Designing an antibody Fv against a cupin

An arginine on one strand of the target, a cupin from Actinomycetota, stood out in the starting complex, where the antibody's light chain both packed against it and paired with its charge. All structures and binding outcomes here came from computed predictions of the interface, and none was measured.

Target sequence: MQPFTAFTDLTNEMAIPTDGTLSRVLFRDERIRVVGFAFDVDQELTEHTAASAAVIQVVSGRLRLTLGGESIDLGPTGWVYMAPGLPHSVVAAEPTVMLLTMLPARTETA

Starting Fv: VH: QVQLVQSGAEVKKPGASVKVSCKAFGYTFTKSLIHWVRQAPGQGLEWVGWINIKNNVINYAQKFQGRVTMTRDTSISTAYMELSRLRSDDTAVYYCARQEVRKLPLDIWGQGTMVTVSS VL: DIQMTQSPSSVSASVGDRVTIACRASESFDPTLNWYQQRPGKAPQLLIYARSKLHSGVPSRFSGSGSGTDFTLTINSLQPEDFATYYCQQMEPFFTTFGGGTKLEIK

Numbering runs sequentially along each chain and follows no antibody scheme. At the start, heavy-chain CDR-H2 lay along target Thr21 to Ser23, joined to that strand by backbone hydrogen bonds. The light chain met the arginine, target Arg28, and reached across the neighbouring strands with CDR-L3. Each variant was made from the best design so far, called the incumbent, and compared with it.

1. The binder with heavy-chain N52L was predicted to outbind the starting design. Neither asparagine nor leucine at this CDR-H2 position kept a steady contact with the target, but nearby heavy-chain Asn55 gained a hydrogen bond to the backbone of target Glu44. Leucine may therefore have helped indirectly, by settling the loop. The edit was carried forward.

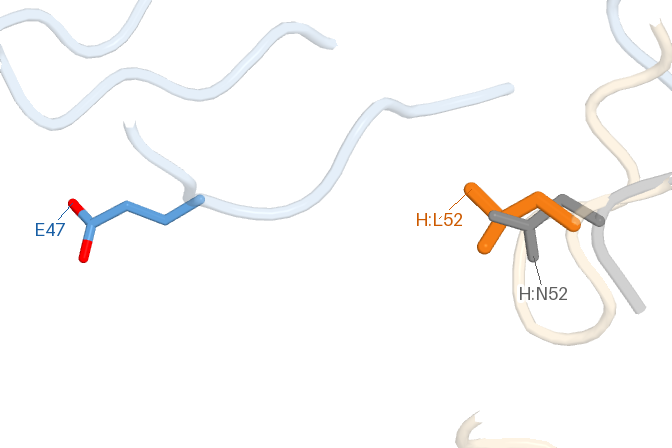
Heavy-chain N52L is shown near target Glu47, with the old side chain gray, the new one orange and the target blue. Dashes in these pictures mark polar contacts in a single prediction; the text counts only contacts that most of the models share.

2. Heavy-chain N55K, also in CDR-H2, greatly weakened predicted binding. Lysine packed against target Glu44 and formed a salt bridge with it, but gave up asparagine's hydrogen bond to that residue's backbone. A charge pair at the end of a long, flexible side chain may have been a poor exchange for a short link to the backbone. The incumbent stayed.

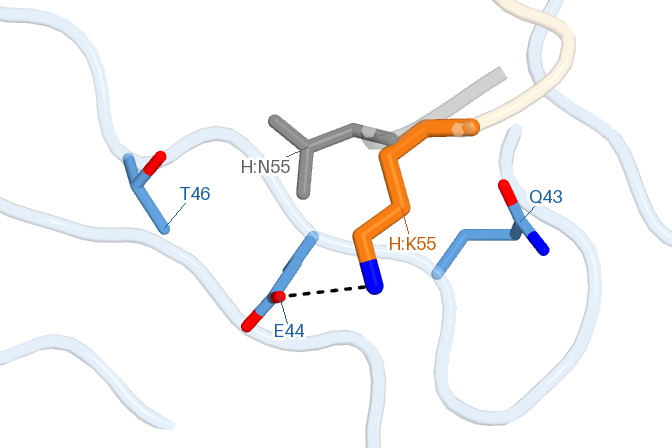
Heavy-chain N55K is shown with target Gln43, Glu44 and Thr46.

3. In this model, heavy-chain V57S appeared to leave the binder far worse at binding the target. Valine in CDR-H2 had packed against target Thr21 and Leu45, whereas serine only grazed Thr21. The small polar side chain probably left uncovered a nonpolar patch beside the paired strands. Valine was retained.

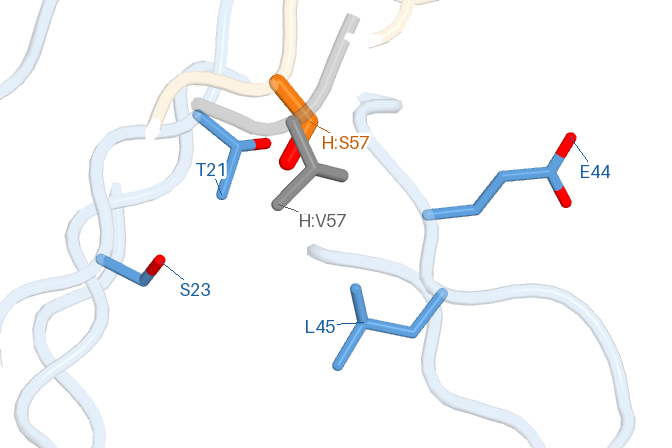
Heavy-chain V57S is shown with target Thr21, Ser23, Glu44 and Leu45.

4. Next came heavy-chain I58V, which raised predicted affinity relative to the incumbent. Both residues made the same backbone hydrogen bonds from CDR-H2 to target Thr21 and Ser23, and both packed against target Leu22. Valine keeps the beta branching that suits a strand, but the unchanged contacts did not explain the gain. This variant became the incumbent.

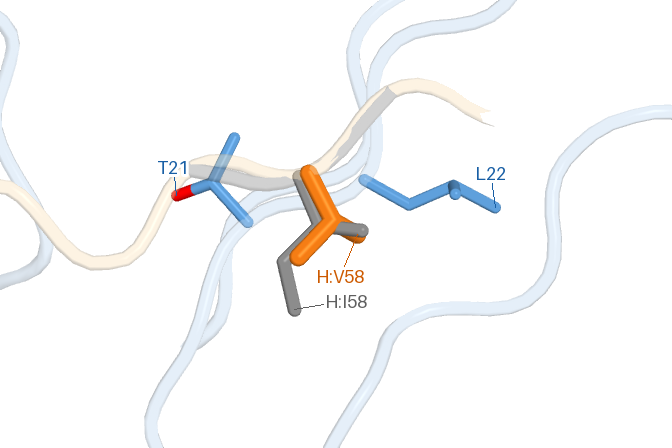
Heavy-chain I58V is shown with target Thr21 and Leu22.

5. The binder with light-chain E92D was predicted to underperform the incumbent. Glutamate in CDR-L3 had formed salt bridges with target Arg28 and Arg33, and aspartate held only Arg33. Elsewhere, light-chain Phe94 gained packing against target Val25, while heavy-chain Asn55 lost its packing against target Glu44. Aspartate has the same charge but is a methylene shorter, so reach was the likely problem. The edit was dropped.

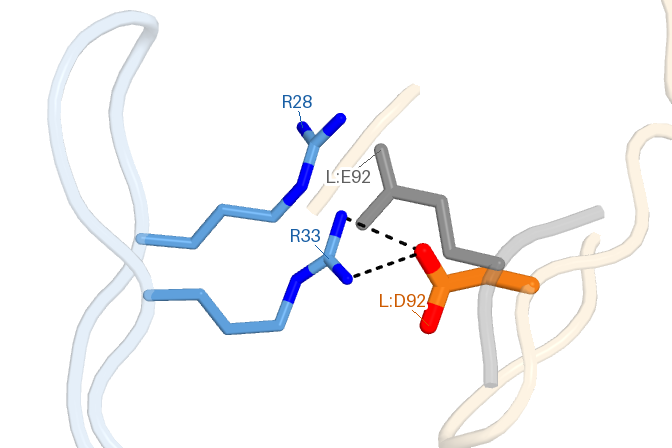
Light-chain E92D is shown with target Arg28 and Arg33.

6. Heavy-chain L52R sharply weakened computed binding. Leucine had made no steady target contact, and the arginine variant could not be placed reliably on the target, so contacts offered no explanation. A long, charged side chain may have disturbed the shape of CDR-H2. Leucine stayed.

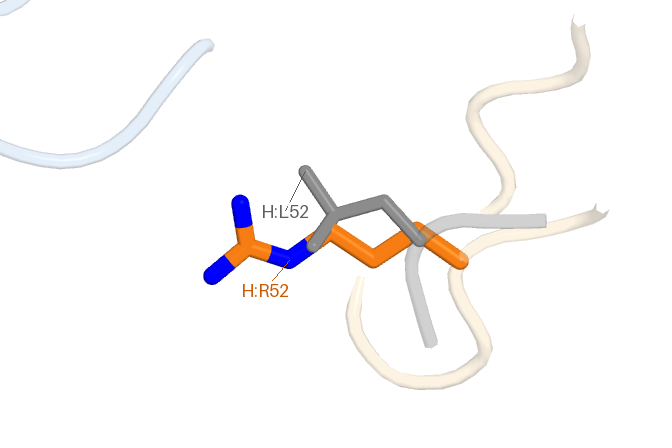
Heavy-chain L52R is shown with no target residue close enough to draw.

7. In the model, light-chain F94P appeared to make a much poorer binder. Phenylalanine in CDR-L3 had rested on target Val35, Phe37, Leu100 and Met102, a hydrophobic patch on the sheet. No dependable complex emerged with proline, which was probably too small to cover the patch and may also have bent the loop. The incumbent was unchanged.

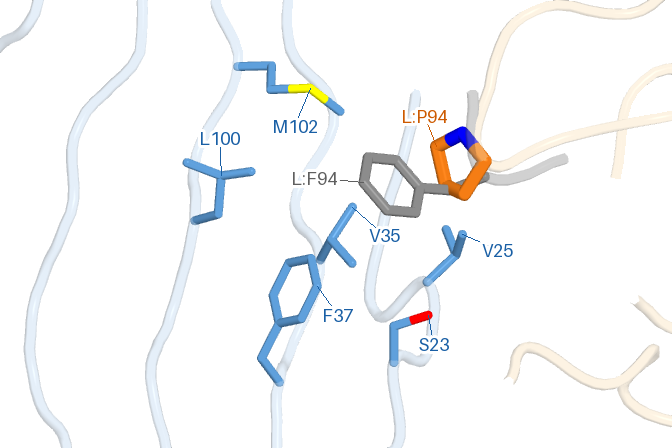
Light-chain F94P is shown with target Ser23, Val25, Val35, Phe37, Leu100 and Met102.

8. With light-chain F94Y, expected affinity was lowered relative to the incumbent. Tyrosine still packed against target Val35, Phe37 and Met102, and it reached Ser23 but lost Leu100. Heavy-chain Asn55 also stopped packing against target Glu44. A hydroxyl is costly to bury among nonpolar side chains, and it may have shifted the ring. Phenylalanine was kept.

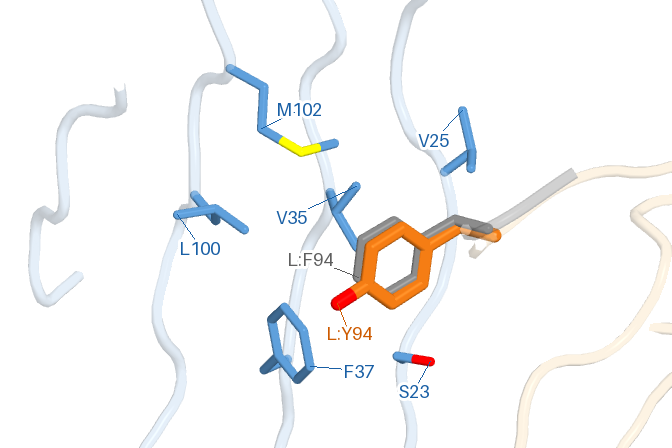
Light-chain F94Y is shown with target Ser23, Val25, Val35, Phe37, Leu100 and Met102.

9. The binder with light-chain S28Y roughly matched the incumbent in predicted binding. Serine in CDR-L1 had no lasting contact with the target, while tyrosine packed against target Arg106. That arginine lay near the end of the target chain, where flexibility may have made the contact worth little. The edit was not carried forward.

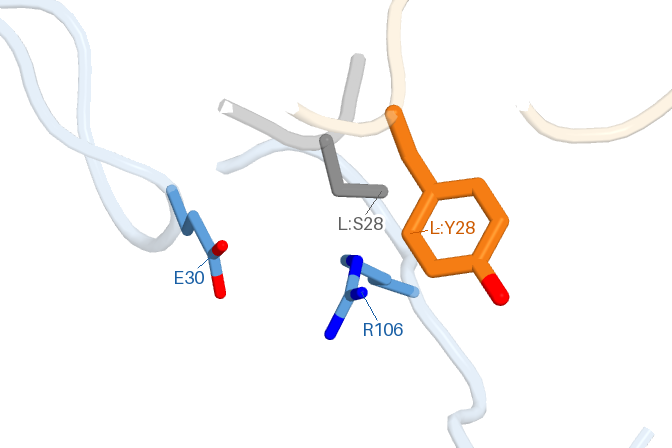
Light-chain S28Y is shown with target Glu30 and Arg106.

10. Light-chain E92Y greatly weakened modelled binding. The salt bridges to target Arg28 and Arg33 disappeared, and tyrosine merely brushed Arg33. New packing between light-chain Phe29 and target Pro104 did not compensate. Together with the milder loss for aspartate, this suggested that the position needed both negative charge and enough length to deliver it. Glutamate stayed.

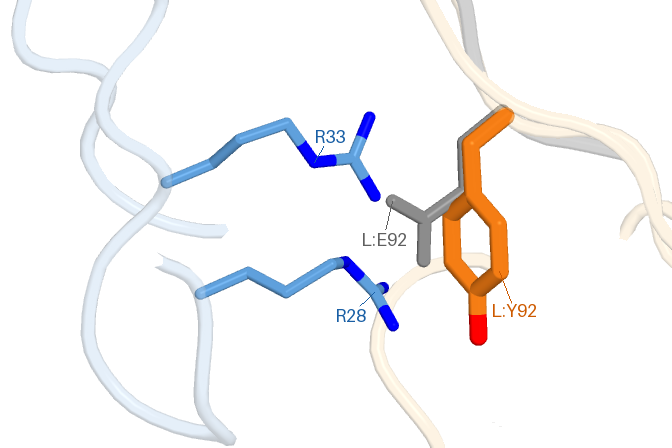
Light-chain E92Y is shown with target Arg28 and Arg33.

11. In this model, heavy-chain N55D appeared to leave the binder better at binding the target. Asparagine had packed against target Glu44 and hydrogen-bonded to its backbone. Aspartate packed along target Glu44, Leu45 and Thr46, and hydrogen-bonded to both the backbone and the side chain of Thr46. Light-chain Phe29 also gained packing against target Arg33 and Pro104. A carboxylate is a strong hydrogen-bond acceptor, and its fit to Thr46 apparently outweighed the nearby like charge of Glu44. The edit joined the incumbent.

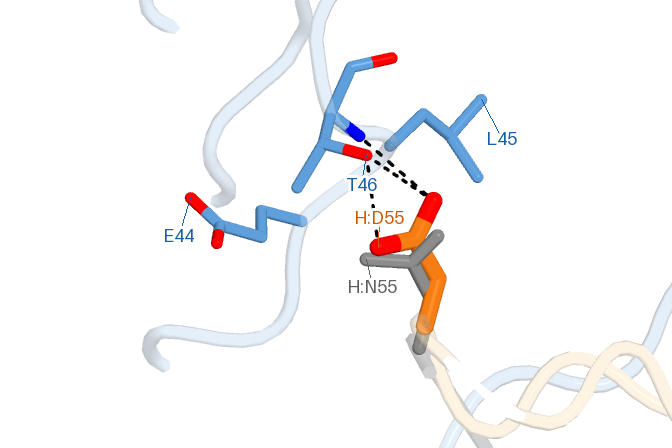
Heavy-chain N55D is shown with target Glu44, Leu45 and Thr46.

12. With light-chain F95I, predicted affinity fell far below the incumbent's. Phenylalanine in CDR-L3 had packed against target Arg28. Isoleucine kept that contact and added target Val25, while light-chain Pro93 gained packing against target Met102, so the contacts alone did not explain the loss. A flat aromatic ring can interact with arginine's positive charge in a way that an aliphatic chain cannot, which may have mattered here. The edit was dropped.

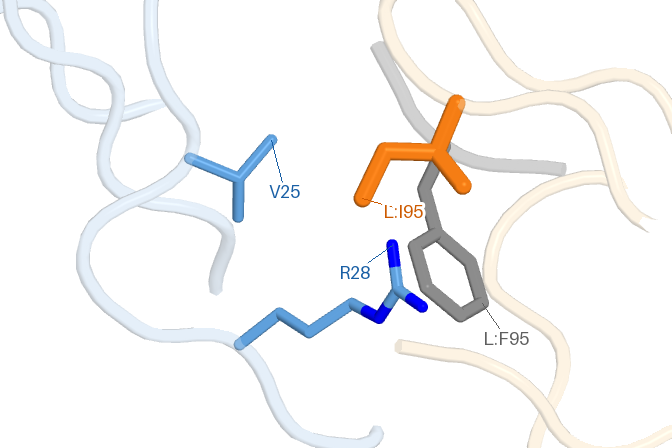
Light-chain F95I is shown with target Val25 and Arg28.

13. The binder with heavy-chain D55K was predicted to underperform the incumbent by a wide margin. Lysine replaced the like-charge pairing at target Glu44 with a salt bridge, but lost the packing along Glu44 to Thr46 and the hydrogen bonds to Thr46. Heavy-chain Lys54 also lost contact with that threonine. As with N55K, close hydrogen bonding seemed to matter more than opposite charge. Aspartate was retained.

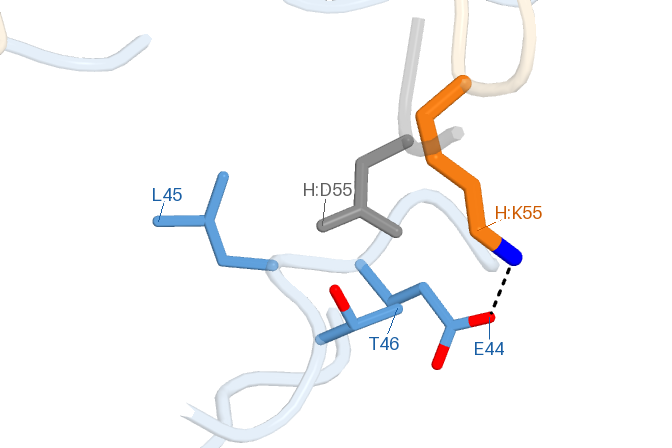
Heavy-chain D55K is shown with target Glu44, Leu45 and Thr46.

14. Light-chain F95P severely weakened predicted binding. It removed the ring that had lain against target Arg28, and the resulting complex was too uncertain for its contacts to be read. Proline may have distorted CDR-L3, although the large loss with isoleucine suggested that removing the ring was damaging in itself. The incumbent stayed.

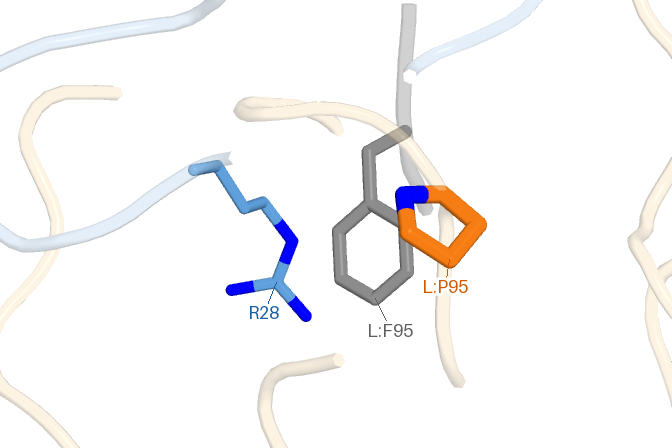
Light-chain F95P is shown laid onto the earlier design's pose, with target Arg28.

15. In the model, light-chain F94H appeared to leave the binder far worse at binding. Phenylalanine had by now been packing against target Ser23 as well as Val35, Phe37, Leu100 and Met102, whereas the histidine variant found no reliable placement. Histidine is aromatic but smaller and more polar. Like tyrosine, it suggested that a ring alone was insufficient and that this patch preferred a nonpolar one. Phenylalanine remained.

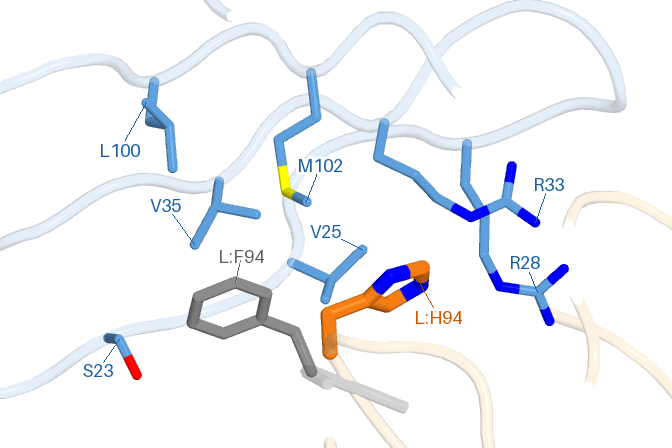
Light-chain F94H is shown laid onto the earlier design's pose, with target residues including Ser23, Val35, Leu100 and Met102.

16. With heavy-chain R102L, predicted affinity was neither clearly raised nor lowered. Arginine in CDR-H3 had only skimmed target His48, and leucine made no steady contact. Light-chain Phe29 lost packing against target Arg33 and Pro104 at no evident cost. This CDR-H3 position seemed to contribute little, and the edit was not kept.

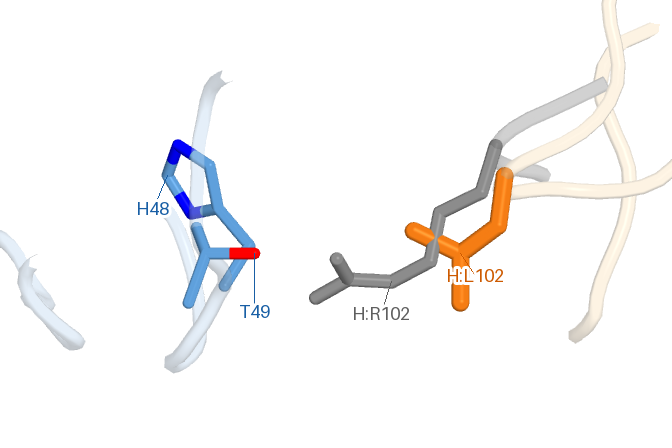
Heavy-chain R102L is shown with target His48 and Thr49.

The best design overall was variant 11, which carried heavy-chain N52L, N55D and I58V, all in CDR-H2. It was predicted to bind far better than the starting design, and its interface was modelled with confidence.

Final Fv: VH: QVQLVQSGAEVKKPGASVKVSCKAFGYTFTKSLIHWVRQAPGQGLEWVGWILIKDNVVNYAQKFQGRVTMTRDTSISTAYMELSRLRSDDTAVYYCARQEVRKLPLDIWGQGTMVTVSS VL: DIQMTQSPSSVSASVGDRVTIACRASESFDPTLNWYQQRPGKAPQLLIYARSKLHSGVPSRFSGSGSGTDFTLTINSLQPEDFATYYCQQMEPFFTTFGGGTKLEIK

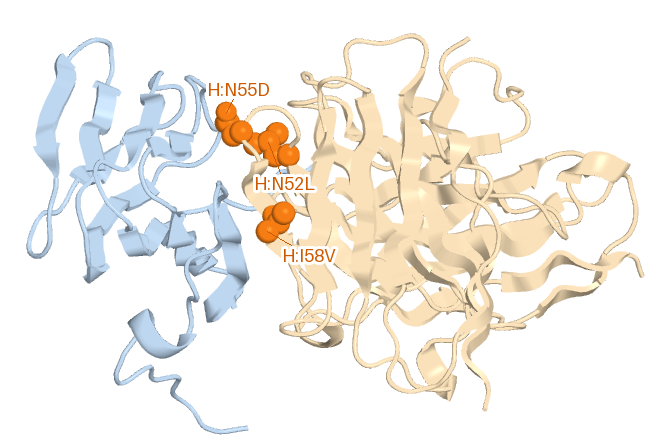
The whole final complex is shown with the target pale blue, the binder pale orange and the side chains that differ from the start as orange spheres.

On the heavy chain, the predictions favored a CDR-H2 that paired with target Thr21 to Ser23 through the backbones of Asn56 and Val58. They preferred valine to serine at heavy-chain position 57, and valine to isoleucine at 58. Heavy-chain position 55 did best with a short hydrogen-bond acceptor, aspartate, directed at target Thr46. Leucine was favored at heavy-chain position 52, probably as support for the loop.

On the light chain, the predictions favored the original CDR-L3: Glu92 for a negative charge that reached target Arg33, Phe94 for a nonpolar ring on the patch around target Val35, Phe37, Leu100 and Met102, and Phe95 for an aromatic face against target Arg28. They disfavored shortening or removing the acid at light-chain position 92, polar rings or proline at 94, and isoleucine or proline at 95. They also argued against long, positively charged side chains at heavy-chain positions 52 and 55, even where a salt bridge could form.